# Refining a nanobody against a DUF2283 protein

The target was a small bacterial protein containing a DUF2283 domain. Its binding site spanned several strands and adjoining loops, mixing acidic side chains with tyrosines and aliphatic patches.

Target sequence: MKVKYDKEQDIVYVSFSDEPVYESDEEKPGMILDYSASGRIVGIEMLKASEQLENPSKVEYEIA

Starting nanobody: QWQLVESGGGLVQAGGSLRLSCTASGFTFSNYGMGWYRQTAGNEREWVAFIYRKGRIIYADSVKGRFTISRDNAKNTVYLQMNSLKPEDTAVYYCATGYSIARGFDSWGQGTPVTVSS

All structures and binding changes came from a model that predicts and rates interfaces, not from measurements. Numbering is sequential along each chain, not by an antibody scheme, and residues belong to the nanobody unless marked as the target's. Each variant was built from and compared with the incumbent, the best design so far.

## Variant 1

Arg53 to Ser shortened a residue of the CDR2 binding loop that lay against target Tyr22. The predicted effect was negative. The model could not place the nanobody reliably, leaving the cause unclear.

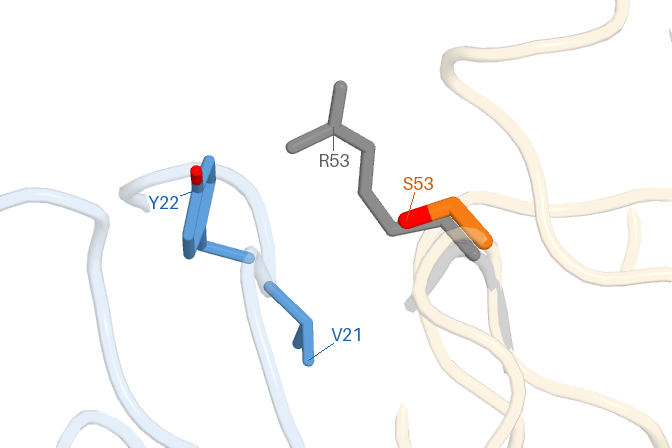
Arg53 to Ser, overlaid on the earlier pose, with the old side chain gray, the new one orange, and target Val21 and Tyr22 blue. These views use one predicted model apiece and draw its polar contacts as dashes; the description keeps to bonds found in a majority of the models.

## Variant 2

In CDR3, Arg103 to Ala removed a side chain that touched target Tyr13 and Val21 and hydrogen-bonded to the backbone of target Asp18 and Glu19. Predicted binding was essentially unchanged, and the incumbent stayed. Alanine kept only the contact with target Val21, suggesting that those hydrogen bonds added little.

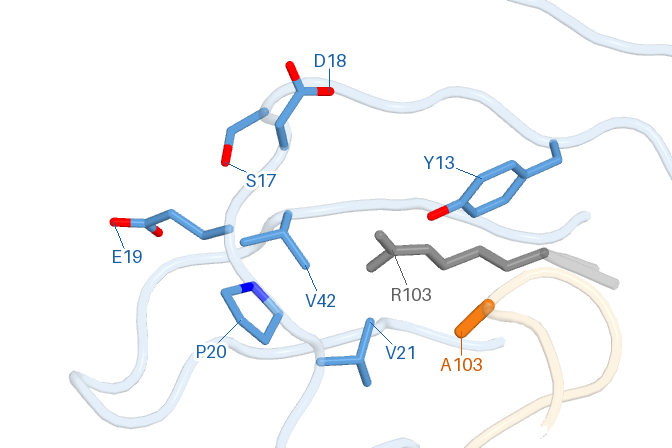
Arg103 to Ala, with target Tyr13, Asp18, Glu19 and Val21.

## Variant 3

Lys54, resting on target Tyr22 and Glu23, was changed to Arg. This was predicted to improve binding, and the variant became the incumbent. Arginine kept both contacts and added a hydrogen bond to target Tyr22, plausibly helped by its broader array of donors. Elsewhere, Trp47 gained a backbone hydrogen bond to target Gln9, and Ile101 reached target Leu47.

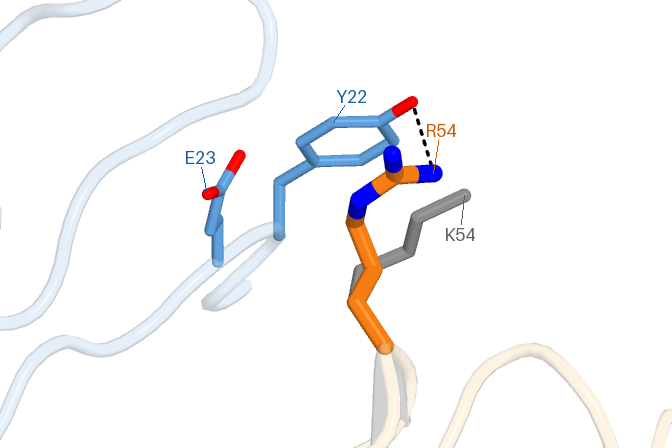
Lys54 to Arg, beside target Tyr22 and Glu23.

## Variant 4

Arg53 to Glu, Tyr99 to Trp and Ile101 to Phe came together. Arg53 had touched target Tyr22, Tyr99 target Pro20 and Val21, and Ile101 target Glu45 and Leu47. By the model, the variant was less likely to bind.

Glu53 moved to target Val21, and Trp99 kept tyrosine's partners. Phe101 touched target Ile11 and Leu47 but lost a backbone hydrogen bond to target Glu45. That loss, or added negative charge near an acidic surface, may have been responsible.

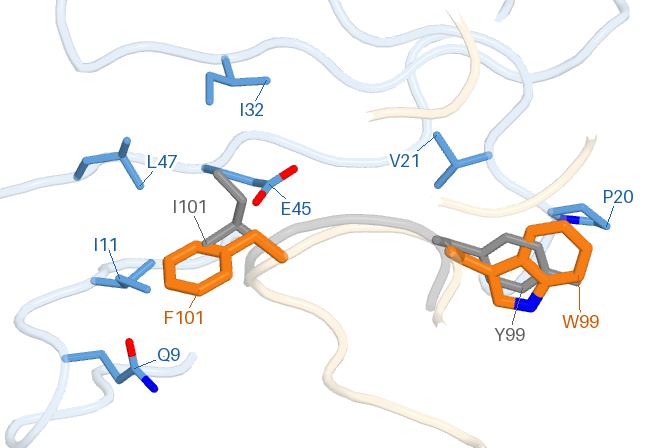
Ile101 to Phe and Tyr99 to Trp, with target Ile11, Pro20, Val21 and Leu47.

## Variant 5

Arg53 to Leu, Arg54 to Tyr and Arg103 to Leu replaced the CDR2 pair at target Tyr22 and the CDR3 link to target Asp18 and Glu19. The predicted effect was strongly negative. No dependable pose emerged, though removing three positive charges may have reduced attraction to the acidic target.

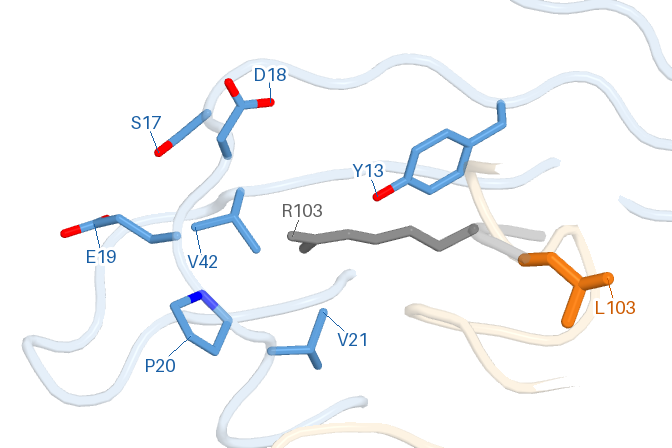
Arg103 to Leu, with target Tyr13, Asp18 and Glu19.

## Variant 6

This variant combined Tyr52 to Val, Ile58 to Arg and Arg103 to Met. Tyr52 had hydrogen-bonded to target Glu45, Ile58 had touched target Glu26 and Ile32, and Arg103 had met target Tyr13, Asp18 and Glu19. The model judged binding far less likely and found no convincing arrangement. Since position 103 had tolerated alanine, the other substitutions were the likelier causes.

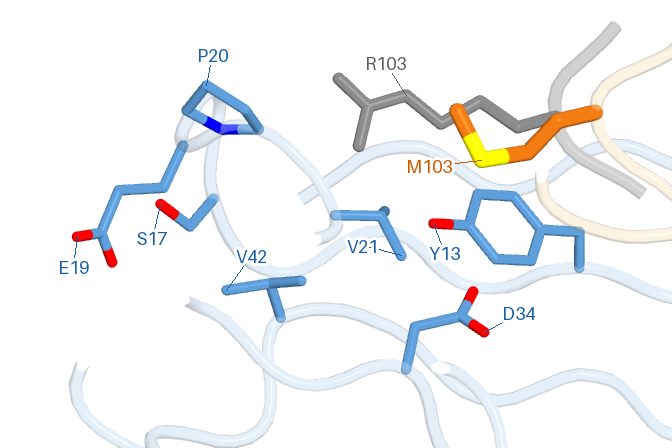
Arg103 to Met, with target Tyr13, Glu19 and Val21.

## Variant 7

Arg53 to Leu, beside target Tyr22, accompanied Arg56 to Lys and Ala102 to Val. Arg56 had formed a salt bridge with target Asp25, while Ala102 had made backbone hydrogen bonds to target Lys4 and Glu45. The combination was predicted to impair binding.

Leu53 retained its neighbor, and Lys56 paired with target Glu26. Val102 touched target Ile11 and Tyr13, but the backbone bonds at positions 101 and 102 disappeared, perhaps because branched valine displaced the loop.

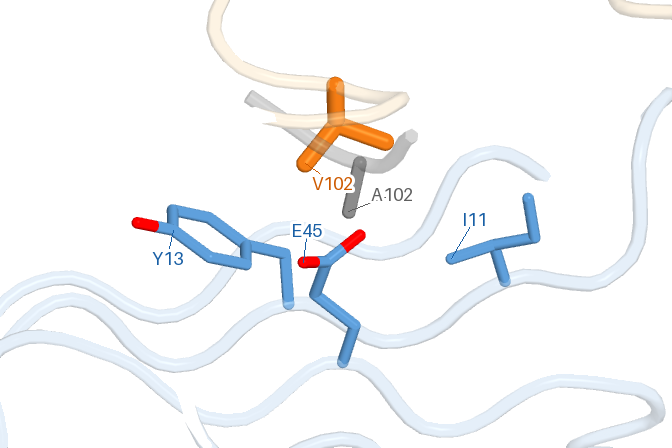
Ala102 to Val, with target Ile11, Tyr13 and Glu45.

## Variant 8

Tyr52 to Pro, Tyr99 to Phe and Ile101 to Val altered two hydrogen-bond partners of target Glu45 and, at position 99, the ring over target Pro20 and Val21. The predicted effect was strongly negative. The pose was uncertain, but proline lacks tyrosine's hydroxyl and might also have distorted CDR2.

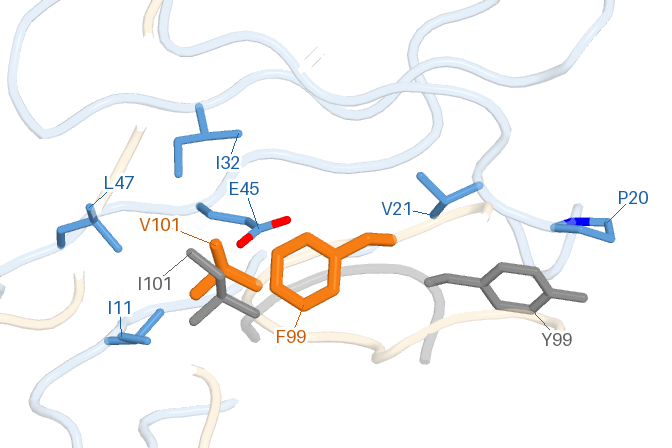
Ile101 to Val and Tyr99 to Phe, with target Pro20, Val21, Glu45 and Leu47.

## Variant 9

Arg53 to Met, Ile58 to Tyr and Tyr99 to Val changed residues lying against target Tyr22, Ile32 and Pro20, respectively. By the model, this nanobody was much less likely to bind, and it could not be positioned with confidence. Crowding at position 58 or losing the ring at 99 could have contributed.

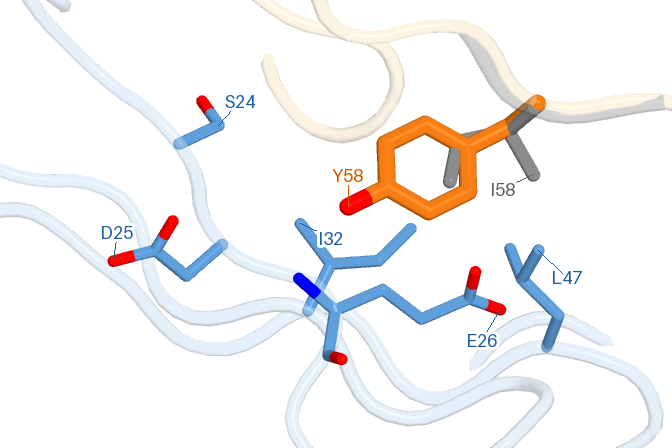
Ile58 to Tyr, overlaid on the earlier pose, with target Glu26 and Ile32.

## Variant 10

Ile101 to Leu changed only the branching of a residue that touched target Leu47 and made a backbone hydrogen bond to target Glu45. The substitution was predicted to impair binding. The nanobody shifted, and Leu101 met target Gln9 and Ile11 instead. Arg45 and Trp47 also lost backbone bonds to target Gln9, so the cost probably lay in the altered pose.

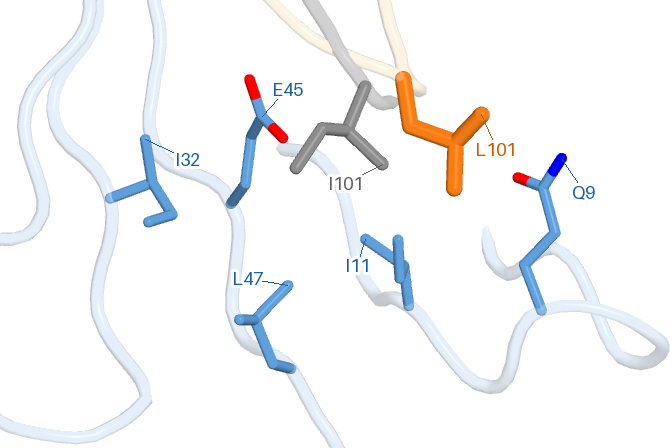
Ile101 to Leu, with target Gln9, Ile11, Glu45 and Leu47.

## Variant 11

Arg56 to Gln, Ile101 to Val and Ala102 to Leu affected the salt bridge to target Asp25 and the segment bonded to target Lys4 and Glu45. Binding became far less likely, by the model. No reliable complex was obtained, although leucine may have been too bulky for position 102.

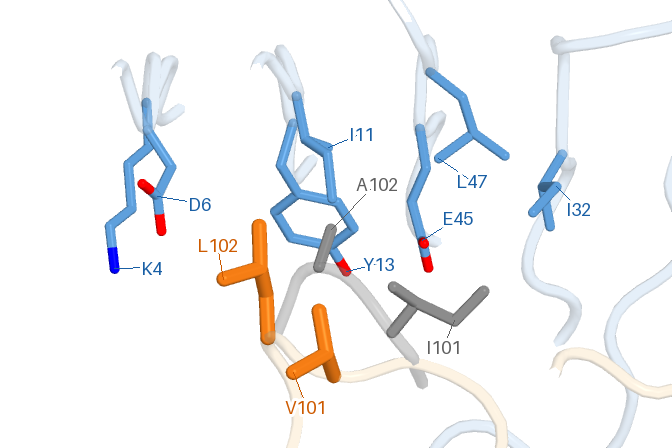
Ala102 to Leu and Ile101 to Val, with target Lys4, Tyr13 and Glu45.

## Variant 12

Arg53 to Ala, Arg56 to Leu and Tyr99 to Trp were combined. The arginines had contacted target Tyr22 and Asp25, respectively, and the tyrosine target Pro20 and Val21. The predicted effect was positive, and all three entered the incumbent.

Ala53 only grazed target Tyr22, while Leu56 lay across target Ser24, Asp25 and Glu26. Trp99 covered the same patch as before, and Tyr52 reached target Ile32. Better packing may have outweighed the lost salt bridge, but no substitution could be credited alone.

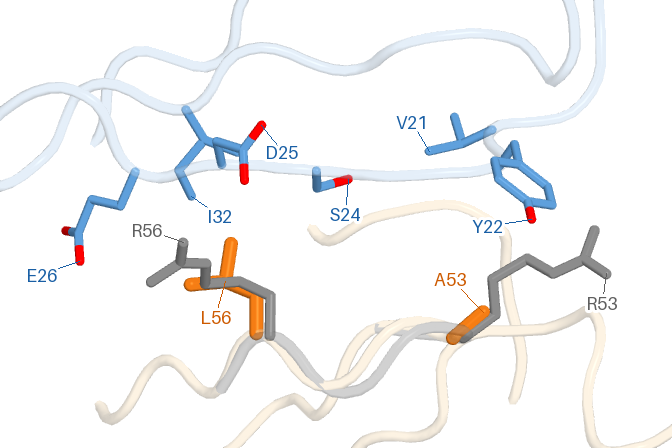
Arg56 to Leu and Arg53 to Ala, with target Tyr22, Ser24, Asp25 and Glu26.

## Variant 13

Next came Arg54 to Phe, Ile58 to Leu and Ser100 to Asn. Arg54 had rested on target Tyr22 and Glu23, and Ile58 on target Glu26 and Ile32, while Ser100 had scarcely reached target Asp34 and Glu45. Together they were predicted to impair binding severely.

Asn100 hydrogen-bonded to both acids, but the pose changed. Phe54 moved to target Ser24, Glu26 and Ile32, and Leu58 was left nearly free. This rearrangement of CDR2 probably outweighed the new bonds.

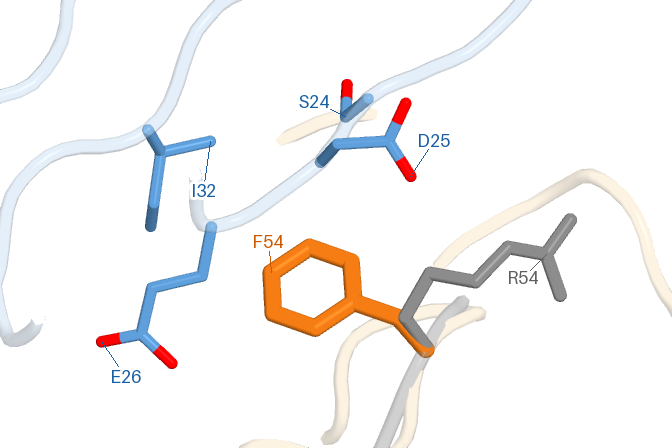
Arg54 to Phe, with the old nanobody overlaid on the new pose, near target Ser24, Glu26 and Ile32.

## Variant 14

Asn31 to Asp, in CDR1, joined Ser100 to Asn and Ile101 to Leu. Asn31 had only brushed target Val21, as Ser100 had target Asp34 and Glu45, while Ile101 had made a backbone bond to target Glu45. The variant was more likely to bind, by the model, and became the incumbent.

Asp31 remained peripheral. Asn100 hydrogen-bonded to target Tyr13 and Asp34, and Leu101 touched target Ile11 while keeping the backbone bond. An amide can both donate and accept hydrogen bonds, which plausibly suited this polar patch, though its contribution was not isolated. Leu101, unfavorable alone in variant 10, apparently depended on its surroundings.

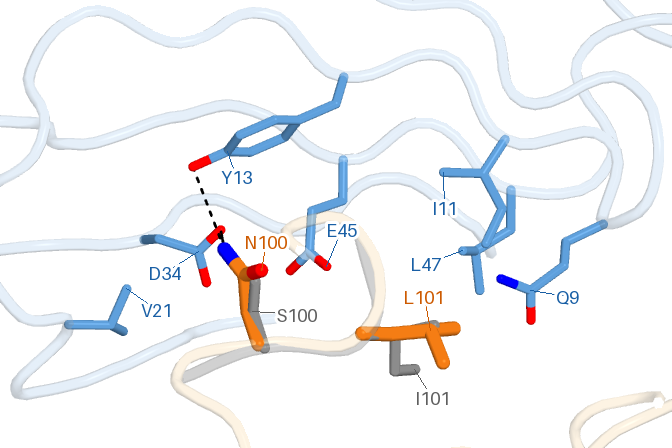
Ser100 to Asn and Ile101 to Leu, with target Ile11, Tyr13, Asp34 and Glu45.

## Variant 15

Trp99 to Asn, Ala102 to Gln and Arg103 to Lys altered CDR3. Trp99 had covered target Pro20 and Val21, Ala102 had bonded to target Lys4 and Glu45, and Arg103 to target Asp18 and Glu19. The predicted effect was strongly negative.

Asn99 touched only target Val21, Gln102 met target Lys4 and Tyr13 without backbone bonds, and Lys103 paired with target Asp6. The new salt bridge apparently could not replace the loop's close fit.

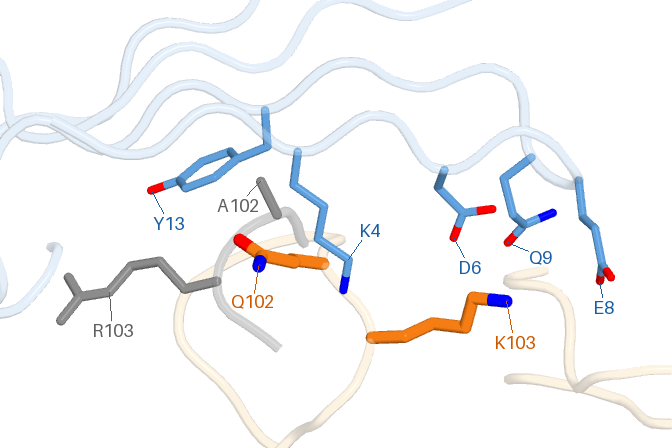
Arg103 to Lys and Ala102 to Gln, with the old nanobody overlaid on the new pose, near target Lys4, Asp6 and Tyr13.

## Variant 16

Tyr52 to Lys, Trp99 to Tyr and Ala102 to His came together. Tyr52 had contacted target Ser24, Ile32 and Glu45, Trp99 target Pro20 and Val21, and Ala102 target Lys4, Tyr13 and Glu45. The model rated binding much less likely.

Lys52 formed salt bridges with target Asp34 and Glu45 but left target Ile32, and Tyr99 kept tryptophan's partners. His102 lost the backbone bonds, again suggesting too little room for a larger residue.

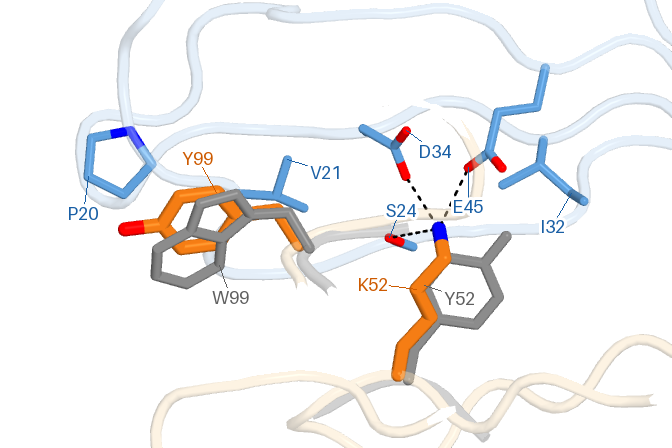
Tyr52 to Lys and Trp99 to Tyr, with target Pro20, Val21, Asp34 and Glu45.

## Variant 17

Arg54 to Pro, Ile58 to Leu and Leu101 to His replaced residues resting on target Tyr22, Ile32 and Ile11, respectively. They were predicted to impair binding greatly. Without a trustworthy pose the cause remained open, although proline may have strained CDR2 and histidine may have suited an aliphatic neighbor poorly.

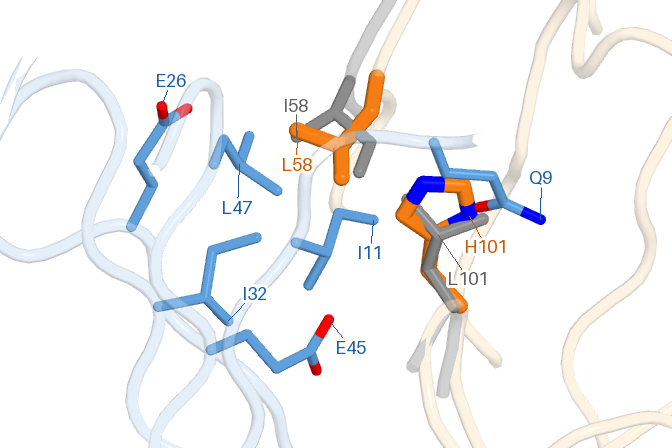
Leu101 to His and Ile58 to Leu, with target Ile11, Ile32 and Glu45.

## What the target wants from a binder

Variant 14 was the best overall, predicted to be far more likely to bind than the starting nanobody. It carried Asn31 to Asp, Arg53 to Ala, Lys54 to Arg, Arg56 to Leu, Tyr99 to Trp, Ser100 to Asn and Ile101 to Leu.

Final sequence: QWQLVESGGGLVQAGGSLRLSCTASGFTFSDYGMGWYRQTAGNEREWVAFIYARGLIIYADSVKGRFTISRDNAKNTVYLQMNSLKPEDTAVYYCATGWNLARGFDSWGQGTPVTVSS

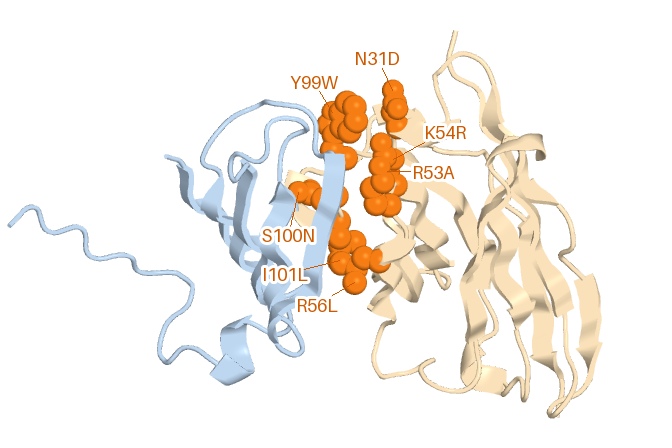
The final complex, with the target pale blue, the nanobody pale orange and the substituted side chains as orange spheres.

In CDR3, the predictions favored an aromatic ring at 99 over target Pro20 and Val21, an amide at 100 beside target Tyr13 and Asp34, and an aliphatic residue at 101. Alanine at 102 appeared to let the backbone reach target Lys4 and Glu45. Arg103 was replaceable by alanine despite its hydrogen bonds.

In CDR2, they favored tyrosine at 52 bonded to target Glu45, arginine at 54 against target Tyr22 and Glu23, and aliphatic side chains at 56 and 58 around target Ile32. Only Arg54 showed its benefit as a single substitution, so the other preferences remained inferences from combinations.

The predictions argued against enlarging position 102, putting proline at 52 or 54, and removing the rings at 52 or 99. Even on this acidic target, they favored close packing and intact backbone hydrogen bonds over added salt bridges.